# A nanobody against a fungal SSCRP protein

The target was an SSCRP protein from the leotiomyceta group of fungi. The site was mostly strand, with hydrophobic Phe70, Val82 and Ile84 set among acidic Asp49, Glu80, Glu87 and Glu105. All structures and effects described here came from computational prediction rather than experiment.

Target sequence: MKTFTITTSLALLVATISAAPSSKRQFDVSVTFNGADGASYFQAFPADDSVQPITNPLSVSSISSPGGGFCSFFGADGSETVVIGDETSIVAPPQVQVSGSCQTE

Starting nanobody: DVQLQESGGGLVQAGGSLRLSCAASGSIDSMVVSGWWRQAPGKEREFVARIRRDVPPRLADSVKGRFTISIDSAENTLALQMNRLKPEDTAVYYCFAVGGGRYWGQGTQVTVSS

Structure prediction before any mutation:
Amino acid sequence: MKTFTITTSLALLVATISAAPSSKRQFDVSVTFNGADGASYFQAFPADDSVQPITNPLSVSSISSPGGGFCSFFGADGSETVVIGDETSIVAPPQVQVSGSCQTE
Amino acid sequence: DVQLQESGGGLVQAGGSLRLSCAASGSIDSMVVSGWWRQAPGKEREFVARIRRDVPPRLADSVKGRFTISIDSAENTLALQMNRLKPEDTAVYYCFAVGGGRYWGQGTQVTVSS
């Protein structure tokens, strides 16, 4: 009736922590963000569904991926842009991107 | 919040055809993208096809030329036509949609016997 299960679980977890899972982490998706007049930047996103901040102030018109990922990107003005595999997706309207996440394709 | 429900799975001989349907509780046309993934026993999930407004559909190389993806706006359904099925197409097929979130159906089993 106390916190017994929590303490017991913690002790067991410490004993089993040494097990190494296979690394499905995997790879980063190197994503290119294209703006006006040939301006661009890239940023790598781990393919693990983690949300990553984007801090580059460039207004983005399209987003390109070399493949391997299923990615979503969110703009400062509310755009949602999805890039699946090797493709380029339009950001409508062009705007600064503020976050993104990728999982495996 | 969108609910997705697949139908049309079953057992079929190699070389046969099946048509999967995905019914959506919200407007499928308002989604940024929708499509199909599949998962065979003991394997990682595999992309099959996606469709979005105003661009050609994209299919995985393993199914290109055999599968066709379409949206029926009047019925608010997503479809996958699967022709010349092979034993390696055996999997649970999931429809998905993205728009304000990522949504997945519960899956429908496709089994292709040799």

Numbering is sequential along each chain, not an antibody scheme. Each round made substitutions in the baseline, the best nanobody so far.

## The CDR loops and the acidic side chains

Round 1 combined Arg50→Lys in CDR2 with Gly100→Glu and Arg102→Pro in CDR3. On the target, Arg50 had contacted Ile84 and Glu87, the Gly100 backbone had hydrogen-bonded to Glu80, and Arg102 had reached Asp49, Phe70, Ser72 and Gln103. Predicted affinity fell sharply, and no reliable pose emerged. Proline cannot form a salt bridge with Asp49, and glutamate might repel Glu80, but the causes could not be separated.

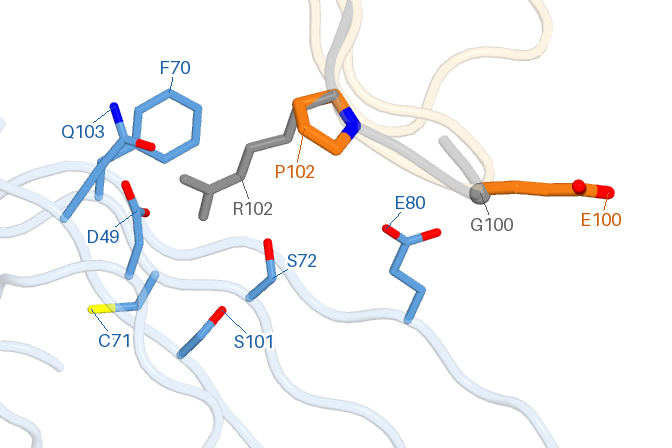
Arg102→Pro and Gly100→Glu, laid onto the earlier pose near target Asp49, Phe70 and Glu80, with old side chains gray, new ones orange and target residues blue. In every panel, a dashed line is a polar contact in that particular model; the text goes by what most predictions agree on, which may be fewer bonds.

Round 2 tested Gly100→Arg alone, at the backbone contact with target Glu80. The nanobody was predicted to bind far more weakly and could not be placed with confidence. Since even a complementary charge did not help, the position probably needed glycine's small size or backbone freedom.

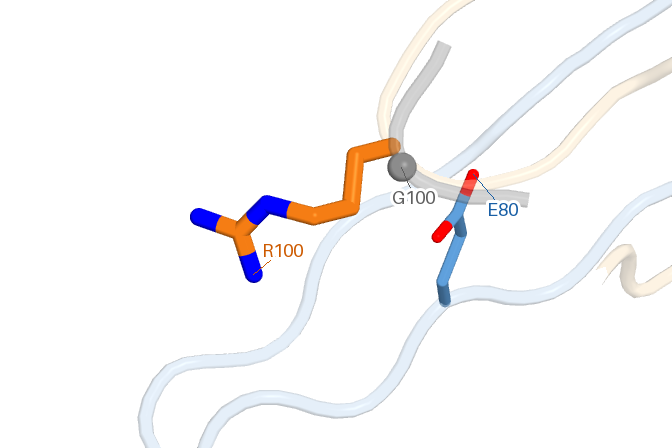
Gly100→Arg beside target Glu80.

Round 3 made Val33→Phe in CDR1, Arg52→Ser in CDR2 and Gly99→Arg in CDR3. Val33 had rested on target Val82 and Ile84, while Arg52 had bonded to Glu87, Ser89 and the Val82 backbone. Gly99 had only grazed Glu80. The modelled interaction got much weaker, leaving the pose uncertain. Crowding by phenylalanine and loss of the charge at 52 were both plausible causes.

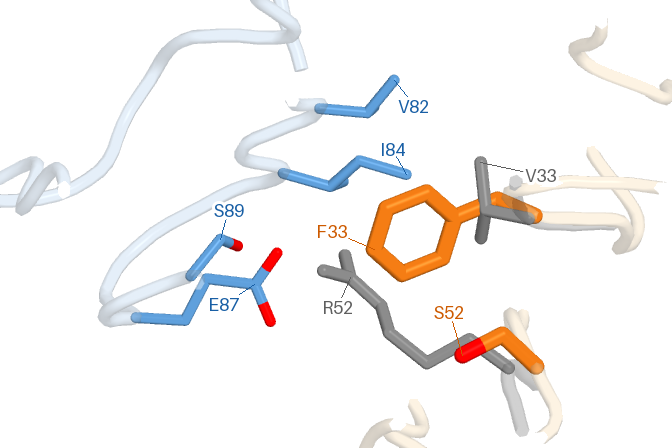
Val33→Phe and Arg52→Ser, laid onto the earlier pose near target Val82, Ile84 and Glu87.

Round 4 introduced Val32→Met, Gly101→Arg and Arg102→Gln. Val32 had packed against target Glu80 and Val82, Gly101 had brushed Glu80, and Arg102 had paired with Asp49. Predicted affinity dropped steeply, with no dependable pose. Neutral glutamine could not preserve the salt bridge, although the other substitutions may also have contributed.

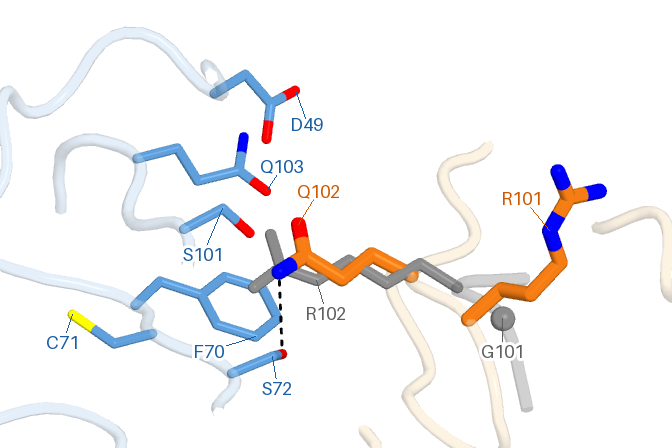
Arg102→Gln and Gly101→Arg near target Asp49, Phe70 and Gln103.

Round 5 paired Gly101→Arg with Arg52→Lys and Arg102→Lys, at the residues that had formed salt bridges with target Glu87 and Asp49. This variant was predicted to bind more tightly and became the baseline. Both lysines kept the arginines' contacts, except the hydrogen bond from 102 to target Ser72, and Arg101 only skimmed Glu80. The contacts did not explain the gain, though extra positive charge may have suited the acidic surface.

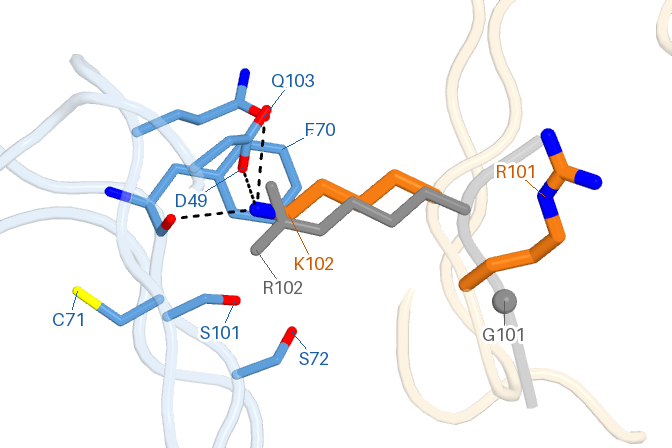
Arg102→Lys and Gly101→Arg near target Asp49, Ser72 and Gln103.

## Around target Ile84 and Phe70

In round 6, Arg58→Leu replaced a CDR2 residue that had hydrogen-bonded to the backbone of target Ile84. The substitution was predicted to weaken binding. Leucine made no lasting contact, probably because it is shorter and its side chain cannot donate a hydrogen bond.

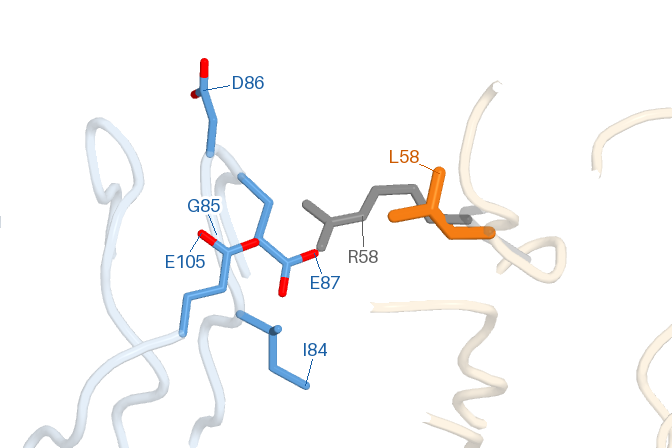
Arg58→Leu near target Ile84, Glu87 and Glu105.

Round 7 tried Phe96→Ser, where the CDR3 ring had lain against target Phe70 and Ile84. Predicted affinity rose, and Ser96 was carried forward. Serine hardly reached Phe70, but framework Trp37 traded its contact with target Glu105 for Ile84, and Arg58 gained a salt bridge to Glu105. Removing the ring may have let the surfaces settle together differently.

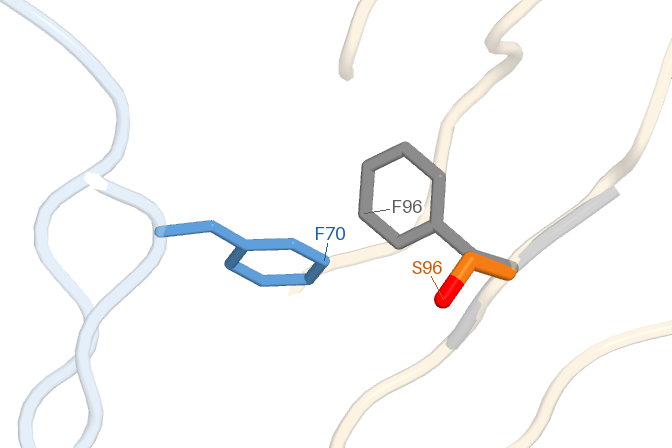
Phe96→Ser beside target Phe70, with the old binder laid onto the new pose.

Round 8 brought Val33→Ala, Ser34→Val and Gly99→Arg. Val33 had touched target Val82 and Ile84, Ser34 had lacked a stable contact, and Gly99 had skirted Glu80. The modelled interaction got stronger, and all three joined the baseline. Ala33 touched only Val82, and the other two remained peripheral, but Lys102 gained packing on target Cys71 and hydrogen bonds to target Ser101. The benefit seemed indirect and could not be assigned to one substitution.

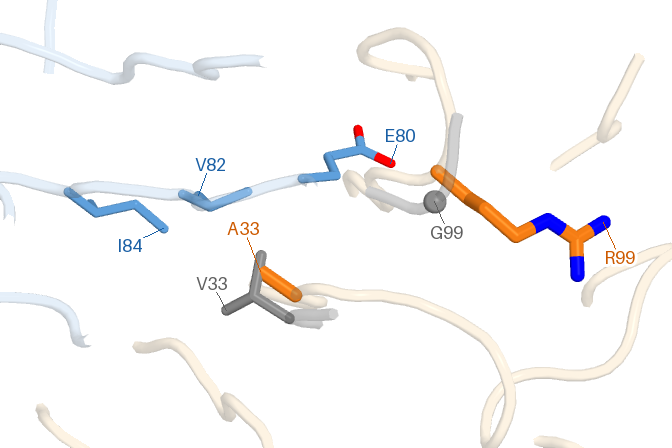
Val33→Ala and Gly99→Arg near target Glu80, Val82 and Ile84.

Round 9 made Arg58→Thr. By then the arginine had salt bridges to target Glu87 and Glu105 alongside its bond to the Ile84 backbone. Predicted affinity fell. Threonine did not hold contact with the target, although Arg50 took over the backbone bond. As with leucine, the missing reach and charge were the likely reason.

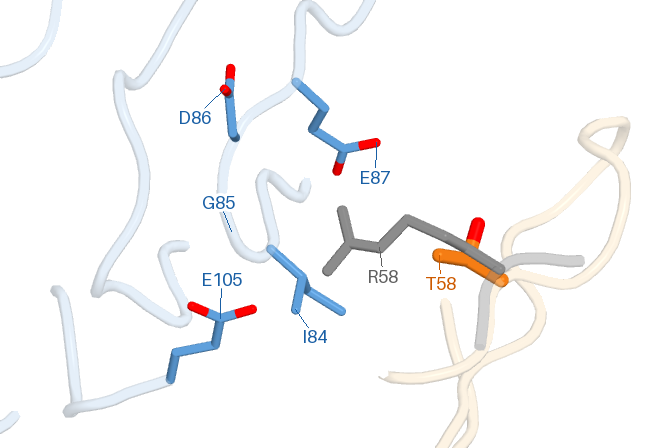
Arg58→Thr near target Ile84, Glu87 and Glu105.

Round 10 restored starting residues through Ala33→Val, Ser96→Phe and Lys102→Arg. Ala33 had touched target Val82, Ser96 had grazed Phe70, and Lys102 had spanned Asp49, Phe70, Cys71, Ser101 and Gln103. The variant was predicted to bind more weakly. Phe96 regained its packing, and Arg102 reached target Ser72 but left Cys71. Framework Phe47 and Trp104 lost contacts with target Glu105 and Gln103, respectively, suggesting that the larger side chains together held the framework away.

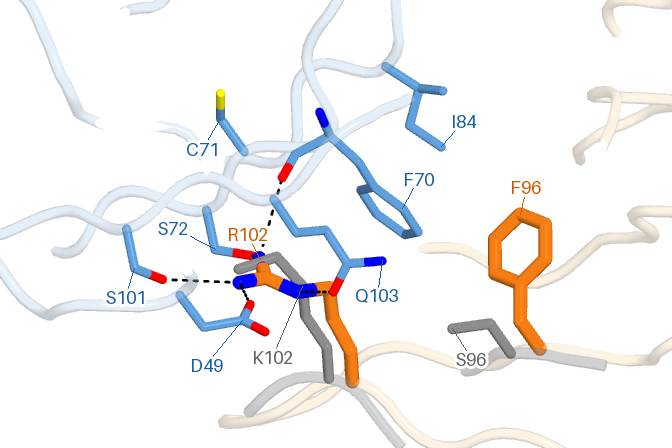
Lys102→Arg and Ser96→Phe near target Asp49, Phe70 and Ile84.

## Around target Glu80 and Val82

Round 11 combined Val32→Thr, Gly100→Arg and Lys102→Asn, altering the contacts with target Val82, Glu80 and Asp49. The modelled interaction got far weaker, with no trustworthy pose. Arg100 alone had done the same in round 2, so little could be inferred about the other two.

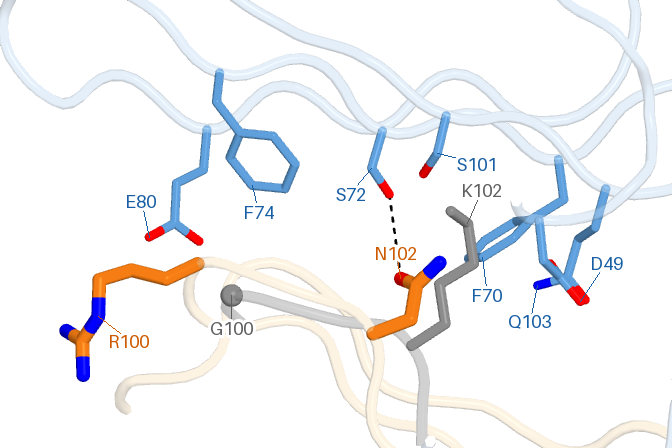
Lys102→Asn and Gly100→Arg near target Asp49, Phe70 and Glu80.

Round 12 made Val32→Ile, Arg99→Tyr and Arg101→Asp. Val32 had packed against target Glu80 and Val82, and both arginines had sat at the fringe of Glu80. The set was predicted to weaken binding. Ile32 kept the packing, Tyr99 stayed marginal and Asp101 lost touch with the target. A less positive loop may have been less suited to Glu80.

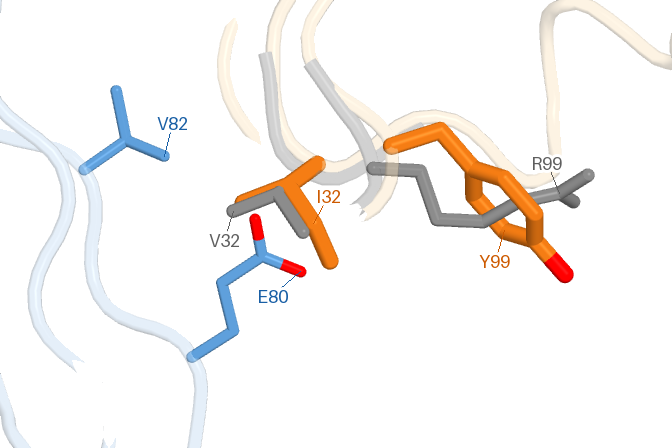
Val32→Ile and Arg99→Tyr beside target Glu80 and Val82.

Round 13 introduced Lys52→Val, Gly100→Ser and Lys102→Ser, at residues that had bonded to target Glu87, Glu80 and Asp49, respectively. Predicted affinity fell a long way, and the pose was unresolved. Removing both charges was a likely cause, so the cost of serine at 100 remained unknown.

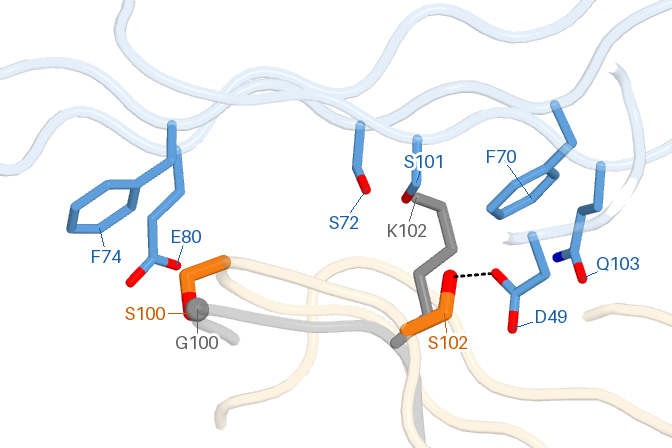
Lys102→Ser and Gly100→Ser near target Asp49, Phe70 and Glu80.

Round 14 tested Val32→Thr, Val34→Ser and Arg99→Gln. Val32 had leaned on target Glu80 and Val82, Val34 had made no steady contact, and Arg99 had brushed Glu80. Predicted affinity was essentially unchanged, and the baseline stayed. Thr32 kept the packing and added a hydrogen bond to Glu80, while Lys102 gained one to target Ser72. Neither Val34 nor Arg99 appeared essential, though gains and losses could have cancelled.

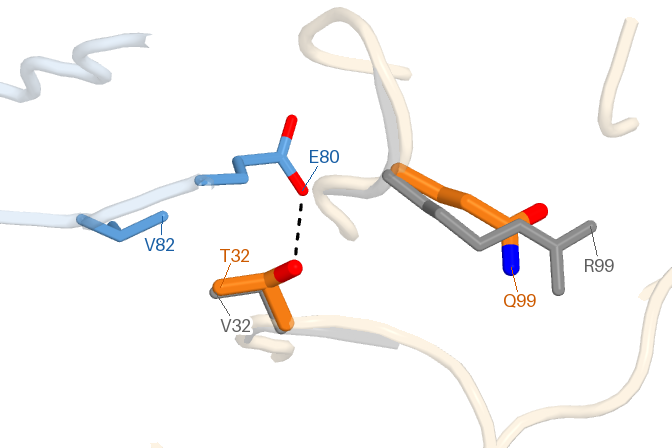
Val32→Thr and Arg99→Gln beside target Glu80 and Val82.

## CDR2 and target Glu87

Round 15 made Arg50→Phe, Lys52→Asn and Arg99→Lys. Arg50 and Lys52 had both paired with target Glu87, while Arg99 had lain near Glu80. The nanobody was predicted to bind much more weakly. Phe50 still met target Ile84 and Asn52 the Val82 backbone, but their salt bridges and the bond to target Ser89 disappeared, as did Phe47's packing on Ile84. A new salt bridge from framework Glu44 to target Arg25 apparently could not offset the lost pairing with Glu87.

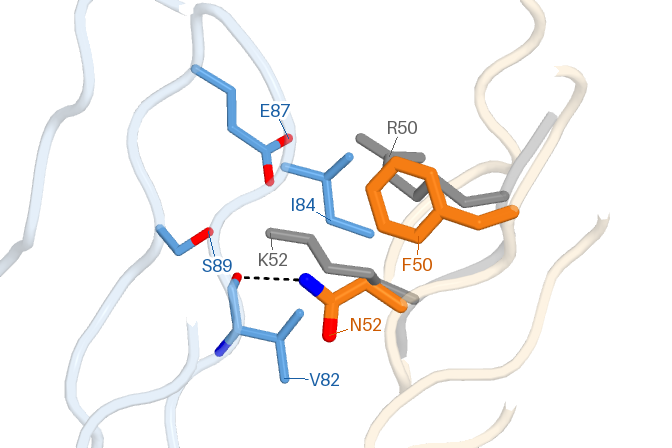
Lys52→Asn and Arg50→Phe near target Val82, Ile84 and Glu87.

Round 16 combined Lys52→His, Arg58→Tyr and Ser96→Gly. Lys52 had paired with target Glu87, Arg58 with Glu87 and Glu105, and Ser96 had just reached Phe70. The modelled interaction weakened greatly. His52 packed against Val82 and Glu87 and hydrogen-bonded to the latter, while Tyr58 and Gly96 made no persistent contact. Again, the lost salt bridges were the probable cause.

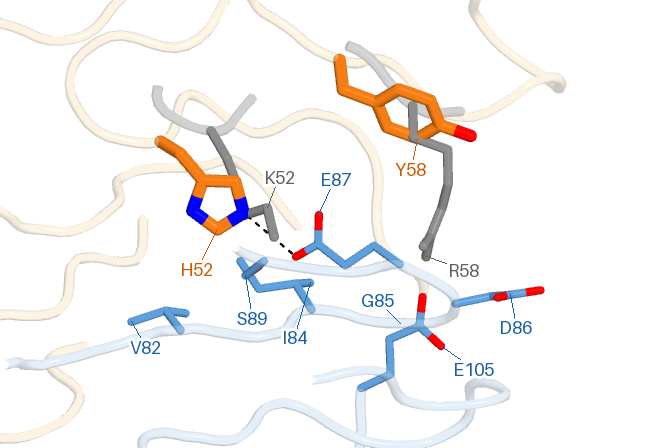
Lys52→His and Arg58→Tyr near target Val82, Glu87 and Glu105.

## What the target wants

The best design came from round 8 and carried Val33→Ala, Ser34→Val, Arg52→Lys, Phe96→Ser, Gly99→Arg, Gly101→Arg and Arg102→Lys. It was predicted to bind far more tightly than the start, with a confidently modelled interface.

Final nanobody: DVQLQESGGGLVQAGGSLRLSCAASGSIDSMVAVGWWRQAPGKEREFVARIKRDVPPRLADSVKGRFTISIDSAENTLALQMNRLKPEDTAVYYCSAVRGRKYWGQGTQVTVSS

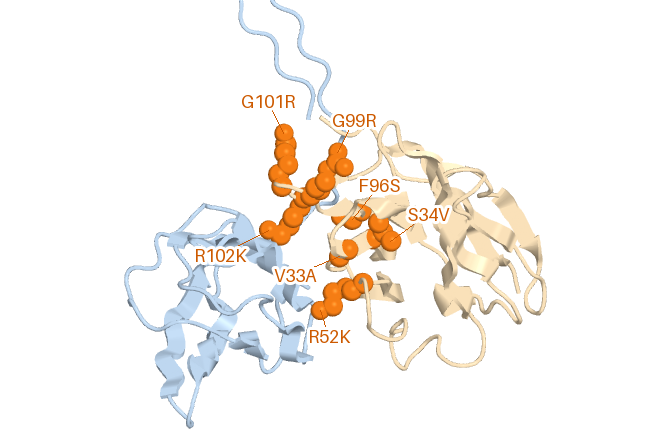
The final complex, with the target pale blue, the binder pale orange and side chains that differ from the start as orange spheres.

The predictions favored long, positive side chains facing the target's acids: Arg50, Lys52 and Arg58 at Glu87, Arg58 also at Glu105, and Lys102 at Asp49. Only at 58 was this tested by single substitutions. Between these charges, nanobody Val32, Ala33, Trp37, Phe47, Val98 and Trp104 covered the target's Phe70, Val82 and Ile84, while framework Arg45 hydrogen-bonded to target Gln103 and Thr104.

The predictions also favored glycine at 100, serine over phenylalanine at 96 and, less certainly, a small residue at 33. Positions 32, 34 and 99 showed some latitude. They argued against neutralizing the charged contacts, placing a large side chain at 100 or, more tentatively, adding an acid near target Glu80.